Client: A lone histidine sits in a short strand at the site I want to bind, on a HEPN AbiU2-like domain-containing protein from Burkholderiales.

The target sequence is: MLKRTMSSSPHEPYVSELRHIVTVAGLNYEIWWALKSDQTRPQFVDVLNRYPIYFQTAIHAHFVALLVSLYKLYETRTDTYNIPRFLKLLQAGAALEPSVLASLDRQYQEAKPLWVKVSILRNKVFGHHSTAHSVEDAFREAAVTPNELRDLVAKTKSLLNELTQNLDRSTHAFNLGSGGEVVQVLEALQRAKRAP

My starting minibinder, 88 residues long, is: MPFRIQVNVPSPRVVLRGLFEFIRILLESGKISPDDVDLEELRDFFDEFEDSDDLSPEAVEKILEYFNKKVKGFEFFLDGDTLYLEEV

Here is the predicted structure of the unmutated complex.
Amino acid sequence: MLKRTMSSSPHEPYVSELRHIVTVAGLNYEIWWALKSDQTRPQFVDVLNRYPIYFQTAIHAHFVALLVSLYKLYETRTDTYNIPRFLKLLQAGAALEPSVLASLDRQYQEAKPLWVKVSILRNKVFGHHSTAHSVEDAFREAAVTPNELRDLVAKTKSLLNELTQNLDRSTHAFNLGSGGEVVQVLEALQRAKRAP
Amino acid sequence: MPFRIQVNVPSPRVVLRGLFEFIRILLESGKISPDDVDLEELRDFFDEFEDSDDLSPEAVEKILEYFNKKVKGFEFFLDGDTLYLEEV
């Protein structure tokens, strides 16, 4: 039991919080996309339309949580847990080999263009609540796709796992493929409607 | 340094998903090969428990024992709400 205790590290709160933010982003992407996707919605249209206030609200709430989580990962505030800040702290502390820090910085620079699109998308979703603009309009105006949001989550998982593999030899599995639960719930509701 | 994986598992049902994901990671990273595990047996085992309405602590313990027996070179254990894999 004592051998399984994770070592106390000055970086553990940072690693833990970033892992949490990425997990939240992944969970909300998977739930959002399972509810919204053209591969899911036609099969369950009757169920979705029976509870439209709930499902429309849930779709929007998961989308908002996804955007907030993705935005937080790459912002440059000094008073939040974010990747650019963590990389600077690790560099200043000489906590990782220079070649590892360079690889992580390159991955960060590769992710930045996608994050800029997320930032634009977030501003269009939150900045103009008095207009009748659709989420589809916001995606088009930000020039970003749902697949690009998925890709940013995946890039961030890879970056964080490379970081922790070099810091303490650890890997995290993150959100465990949560979209399947949405389908199971929709199927259960569909069966209950059909029950004799 | 020993290879480690972890994931948060908020309920017993999620433990099975975590274990299956750990197997996928081990296969993808080359730590085990498809010949080192019976993927069809693992899938059947997963399906049996996925249909269960409730997983008792005893069931979770048996599941961990099964994986520890079947996947050589690694130890699987649960500590609080975190599932771990460590290379032995």

How do they meet?

Consultant: All structures and binding effects I describe are computed predictions, not laboratory measurements. The binder's first strand pairs with the target's backbone at R169, T171 and A173, around that histidine, H172. Its first helix rests against the target's A173 and E181.

Client: What does M1→R/P2→T/F77→Y do to the binder?

Consultant: Predicted affinity falls sharply. Originally, the binder's loop residues M1 and P2 hydrogen-bond through their backbones to target R169, and its second-strand F77 lies against target R4. The mutant has no reliable placement, and I cannot single out one change.

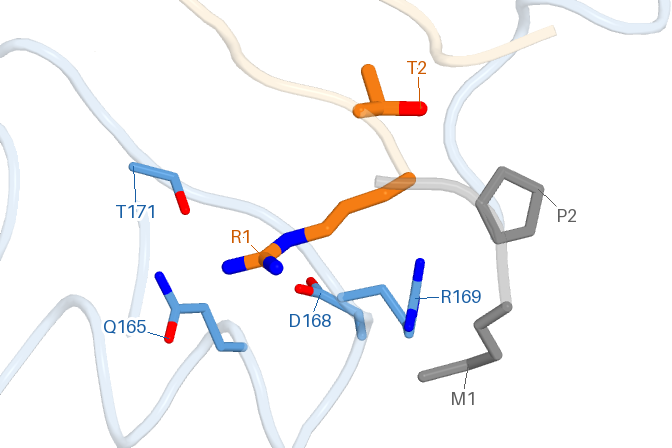
M1→R and P2→T are overlaid on the earlier pose, with old side chains gray, new ones orange, and target Q165, D168, R169 and T171 blue. Only one of the repeated predictions is pictured each time, with dashes for its possible hydrogen bonds; the text counts only contacts that most of the models share.

Client: And M1→G/F3→L/I25→N?

Consultant: That is predicted to be severely damaging, leaving no dependable binding mode. Glycine removes the side chain resting on target R169, leucine shrinks a loop residue grazing target R169 and T171, and asparagine makes a helix contact with target A173 polar. Any of these could contribute.

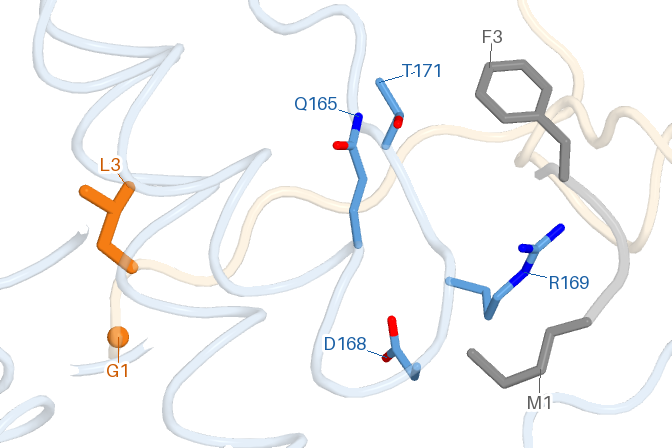
M1→G and F3→L are overlaid on the earlier pose near target Q165, D168, R169 and T171.

Client: What about R4→N, in the first strand?

Consultant: It is predicted to destabilize the complex greatly. Binder R4 pairs its backbone with target R169 and T171 and leans on target S170; with asparagine, no clear arrangement emerges. Asparagine is short and generally less suited to strands, which may weaken the pairing.

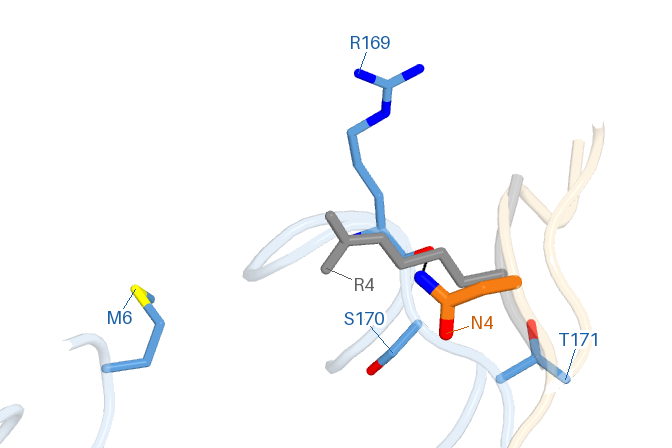
R4→N is shown with target M6, R169, S170 and T171.

Client: How does R4→L/R17→L/Y84→K fare?

Consultant: Predicted affinity drops steeply, and the docking becomes uncertain. Besides altering the pairing strand, this removes the charge behind the salt bridge from binder R17, in the first helix, to target E181, and replaces a ring touching target M6. Their separate costs are unknown.

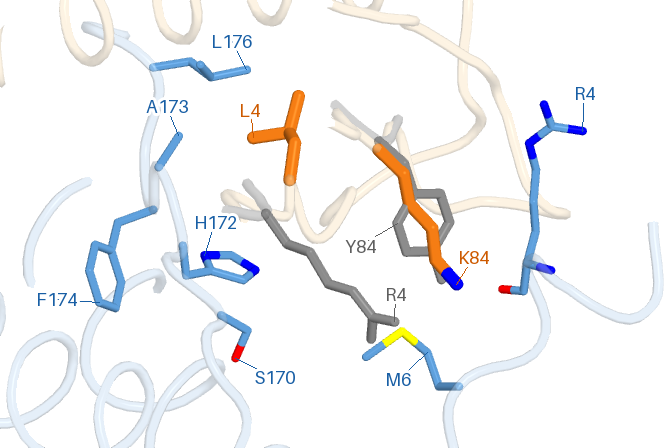
R4→L and Y84→K are overlaid on the earlier pose, with target residues including R4, M6, S170 and H172.

Client: And Y84→F, in the third strand?

Consultant: It is predicted to be tolerated, without gain. With the hydroxyl gone, steady contact with target M6 disappears, while binder K31 comes near the like-charged target R169. The M6 contact seems dispensable. The starting design remains the running best.

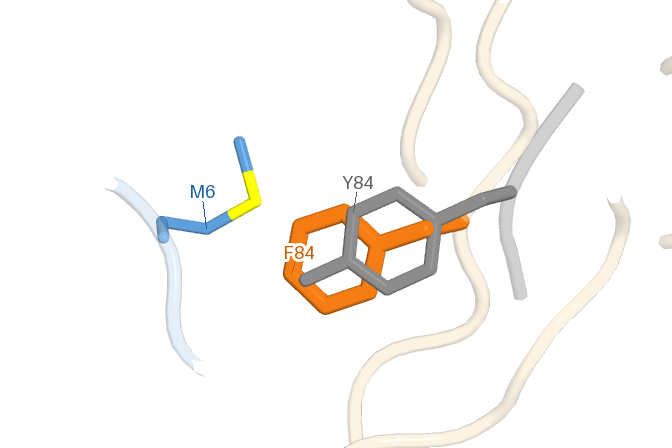
Y84→F appears with target M6.

Client: What happens with R4→M?

Consultant: The change is predicted to be very damaging. The strand pairing with target R169 and T171 gives way to an unresolved placement. Methionine is long and flexible but neutral, so length alone appears insufficient, and arginine's charge may matter.

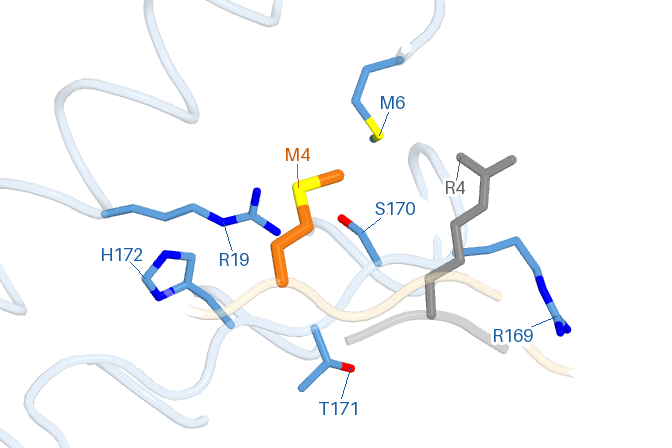
R4→M is overlaid on the earlier pose, with target residues including R169, S170, T171 and H172.

Client: What of F3→L by itself?

Consultant: Predicted affinity falls. Phenylalanine brushes target R169 and T171, whereas leucine brushes only T171. Binder M1 also loses its hydrogen bond to target R169, and binder E75 its salt bridge to target R4. The ring may help position the binder's N-terminus.

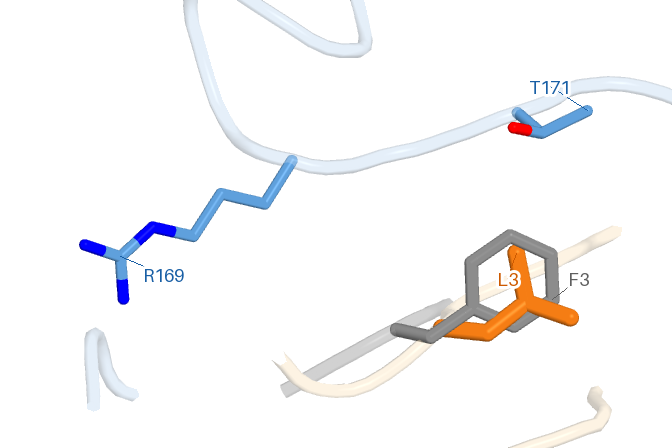
F3→L is drawn beside target R169 and T171.

Client: And I5→K, in the first strand?

Consultant: This is predicted to destabilize the complex severely. Binder I5 sits against target T171, and the lysine mutant finds no convincing fit. Burying a charge where a hydrophobic side chain lies is probably costly.

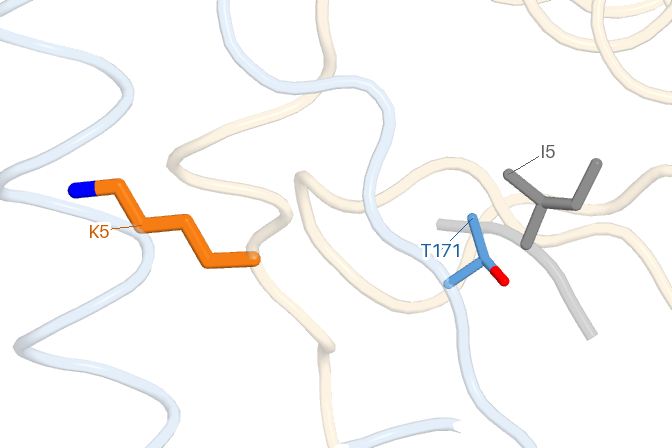
I5→K is overlaid on the earlier pose beside target T171.

Client: How about F77→Y alone?

Consultant: Predicted affinity is essentially unchanged, so the change is not kept. The ring shifts from target R4 to target K3, binder E75 loses its salt bridge to target R4, and binder K31 approaches target R169. This flank seems adaptable, which points toward the N-terminal changes as the trouble in M1→R/P2→T/F77→Y.

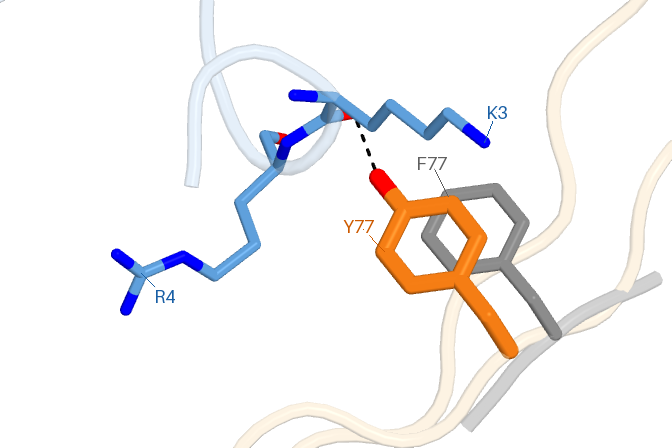
F77→Y is shown with target K3 and R4.

Client: What does I5→Q do?

Consultant: It is predicted to be highly damaging, with no trustworthy arrangement replacing the packing against target T171. Glutamine is neutral, so charge cannot explain both mutants here. The position probably needs isoleucine's hydrophobicity, its strand-favoring branched shape, or both.

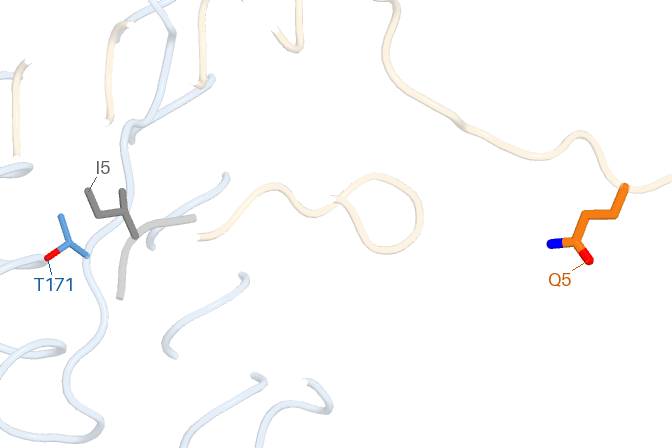
I5→Q is overlaid on the earlier pose next to target T171.

Client: And F22→Y, in the first helix?

Consultant: Predicted affinity plunges. Binder F22 presses against target A173, while the tyrosine mutant cannot be placed reliably. Only a hydroxyl is added, so I infer that this spot lacks room or a hydrogen-bond partner for it.

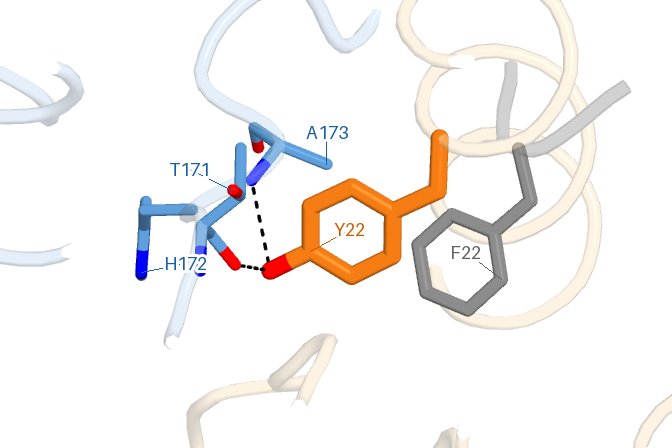
F22→Y appears with target T171, H172 and A173.

Client: What about its neighbor, E21→D?

Consultant: That is predicted to destabilize the complex strongly. Binder E21 only skims target A173, yet aspartate leaves the docking unresolved. The contacts do not explain this, though aspartate's shorter reach and lower helix propensity are possibilities.

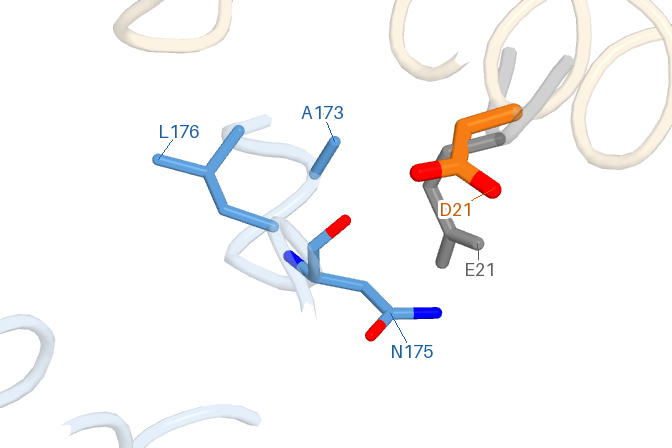
E21→D is drawn with target A173, N175 and L176.

Client: Back in the N-terminal loop, what does F3→Y do?

Consultant: It is predicted to be severely damaging. Binder F3 touches target R169 and T171 only lightly, yet with tyrosine the binder's position becomes uncertain. Those contacts hardly account for so large a loss. Since leucine also does worse here, the position may need a ring of phenylalanine's size with no polar tip.

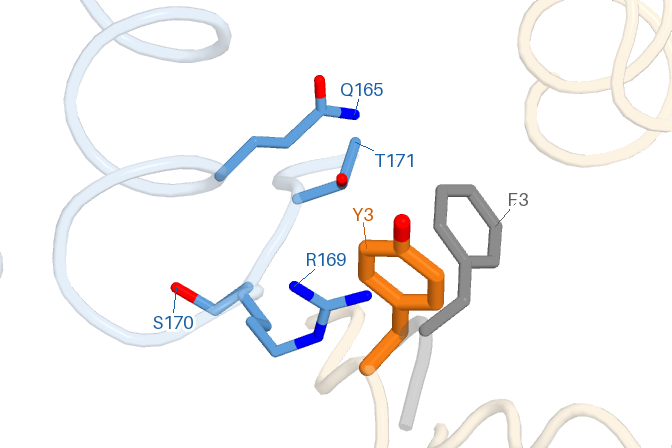
F3→Y is shown with target Q165, R169, S170 and T171.

Client: How does G18→Y fare, in the first helix?

Consultant: A large fall in affinity is predicted. Binder G18 makes glancing contact with target L176, and with tyrosine no definite complex forms in the prediction. A bulky ring may keep the helix from approaching the target.

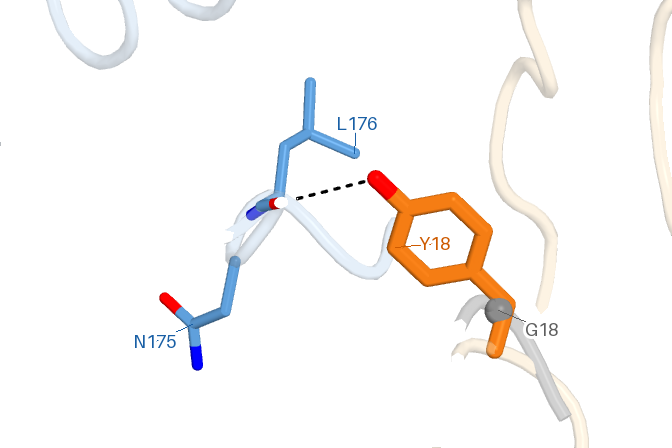
G18→Y is shown near target N175 and L176.

Client: And S29→Q, farther along that helix?

Consultant: It is predicted to be advantageous, and this mutant becomes the running best. Serine makes no consistent target contact, while the longer glutamine just reaches target Q165 and T171. It may extend the edge of the interface, although such light contacts are a thin explanation.

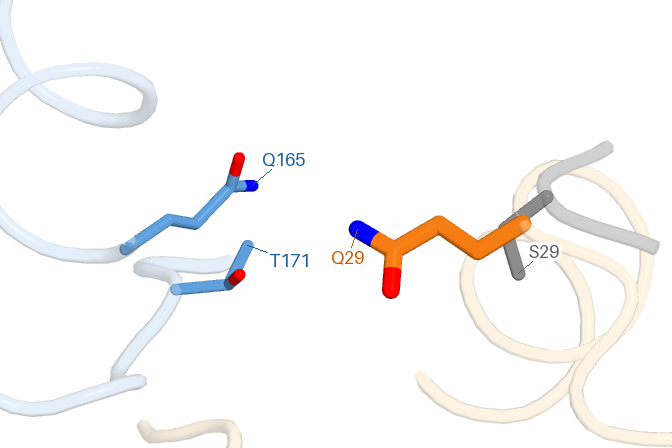
S29→Q is drawn with target Q165 and T171.

Client: With S29→Q in place, what does V7→A do?

Consultant: Predicted affinity rises, and the change joins the running best. Valine, in the first strand, rests on target A173 and L176; alanine only grazes those and target H172. Meanwhile, binder R4 gains a salt bridge to target D168, and binder Q6 gains a hydrogen bond to target R19 and packing against H172. The smaller side chain may let the whole strand settle better.

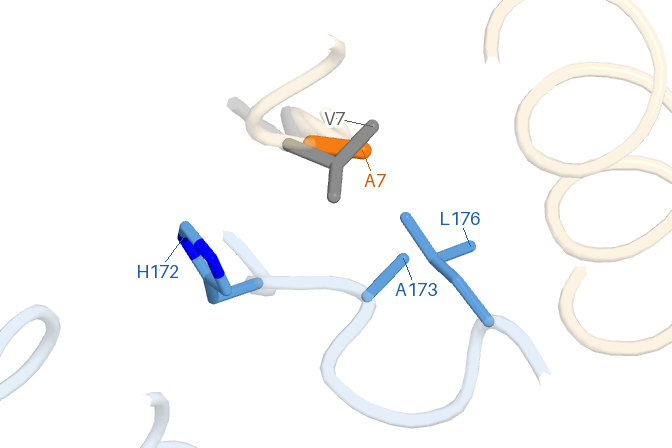
V7→A appears with target H172, A173 and L176.

Client: What about adding R4→K/Q6→T/D47→R?

Consultant: Together they are predicted to stabilize the complex, and all are carried forward. Binder K4 keeps the backbone pairing and the contact with target S170 but loses the salt bridge to target D168. Binder T6 also stays paired, trading glutamine's contacts with target R19 and packing on target H172 for backbone and side-chain hydrogen bonds to that histidine. Binder position 47, in the second helix, has no steady target contact before or after. Threonine suits strands and may help, but no mutant isolates it.

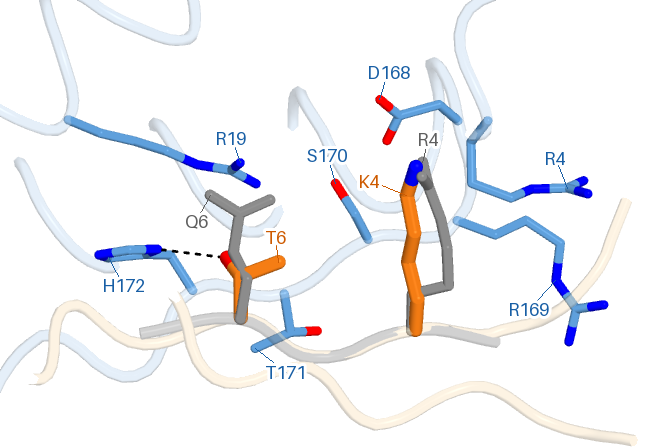
R4→K and Q6→T are shown with target residues including R19, D168, S170 and H172.

Client: And P2→D, in the N-terminal loop?

Consultant: Predicted affinity falls, so proline stays. It lightly touches target R4, D168 and R169, whereas aspartate touches only R169. Binder A7 and N8 gain contacts around target N175 and L176, but binder R17 loses its hydrogen bond to the backbone of target G177 and its packing on target E181, and binder E21 leaves target L176. Proline's rigidity may help set the binder's overall angle.

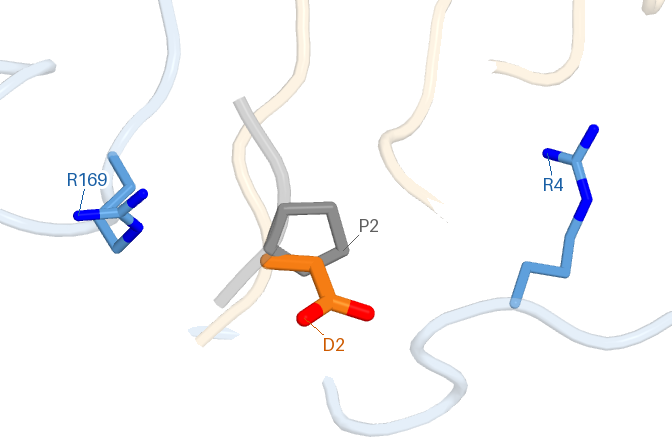
P2→D is drawn with target R4 and R169.

Client: Which design comes out best overall?

Consultant: The one carrying R4→K/Q6→T/V7→A/S29→Q/D47→R. Its predicted affinity is far above that of the start, and its interface is modelled with confidence.

Its sequence is: MPFKITANVPSPRVVLRGLFEFIRILLEQGKISPDDVDLEELRDFFREFEDSDDLSPEAVEKILEYFNKKVKGFEFFLDGDTLYLEEV

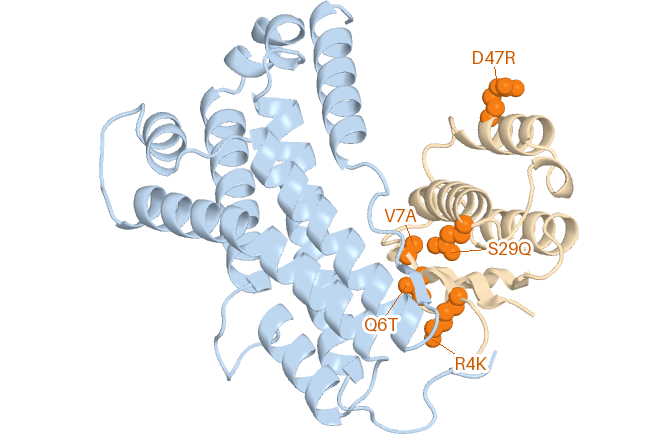
The whole final complex shows the target in pale blue and the binder in pale orange, with side chains that differ from the start as orange spheres.

Client: So what does this target want from a binder?

Consultant: The predictions favor a strand paired with the backbone of target R169, T171 and A173. Along that binder strand, they favor a long, positive side chain at 4, isoleucine at 5 against target T171, and a small alanine at 7. Threonine at 6 hydrogen-bonds to target H172, though its benefit appears only in combination.

In the binder's first helix, the favored design keeps glycine at 18, glutamate at 21, and hydrophobic F22 and I25 over target A173, with glutamine at 29 and a salt bridge from R17 to target E181. Binder R17 and I25 are never changed alone, so their case rests mainly on contacts. The N-terminal loop does best with P2 and F3, while binder positions 77 and 84 accept either phenylalanine or tyrosine.

The predictions argue against neutral replacements at binder position 4, polar ones at 5, bulk at 18, a shorter acid at 21 and an added hydroxyl at 3 or 22.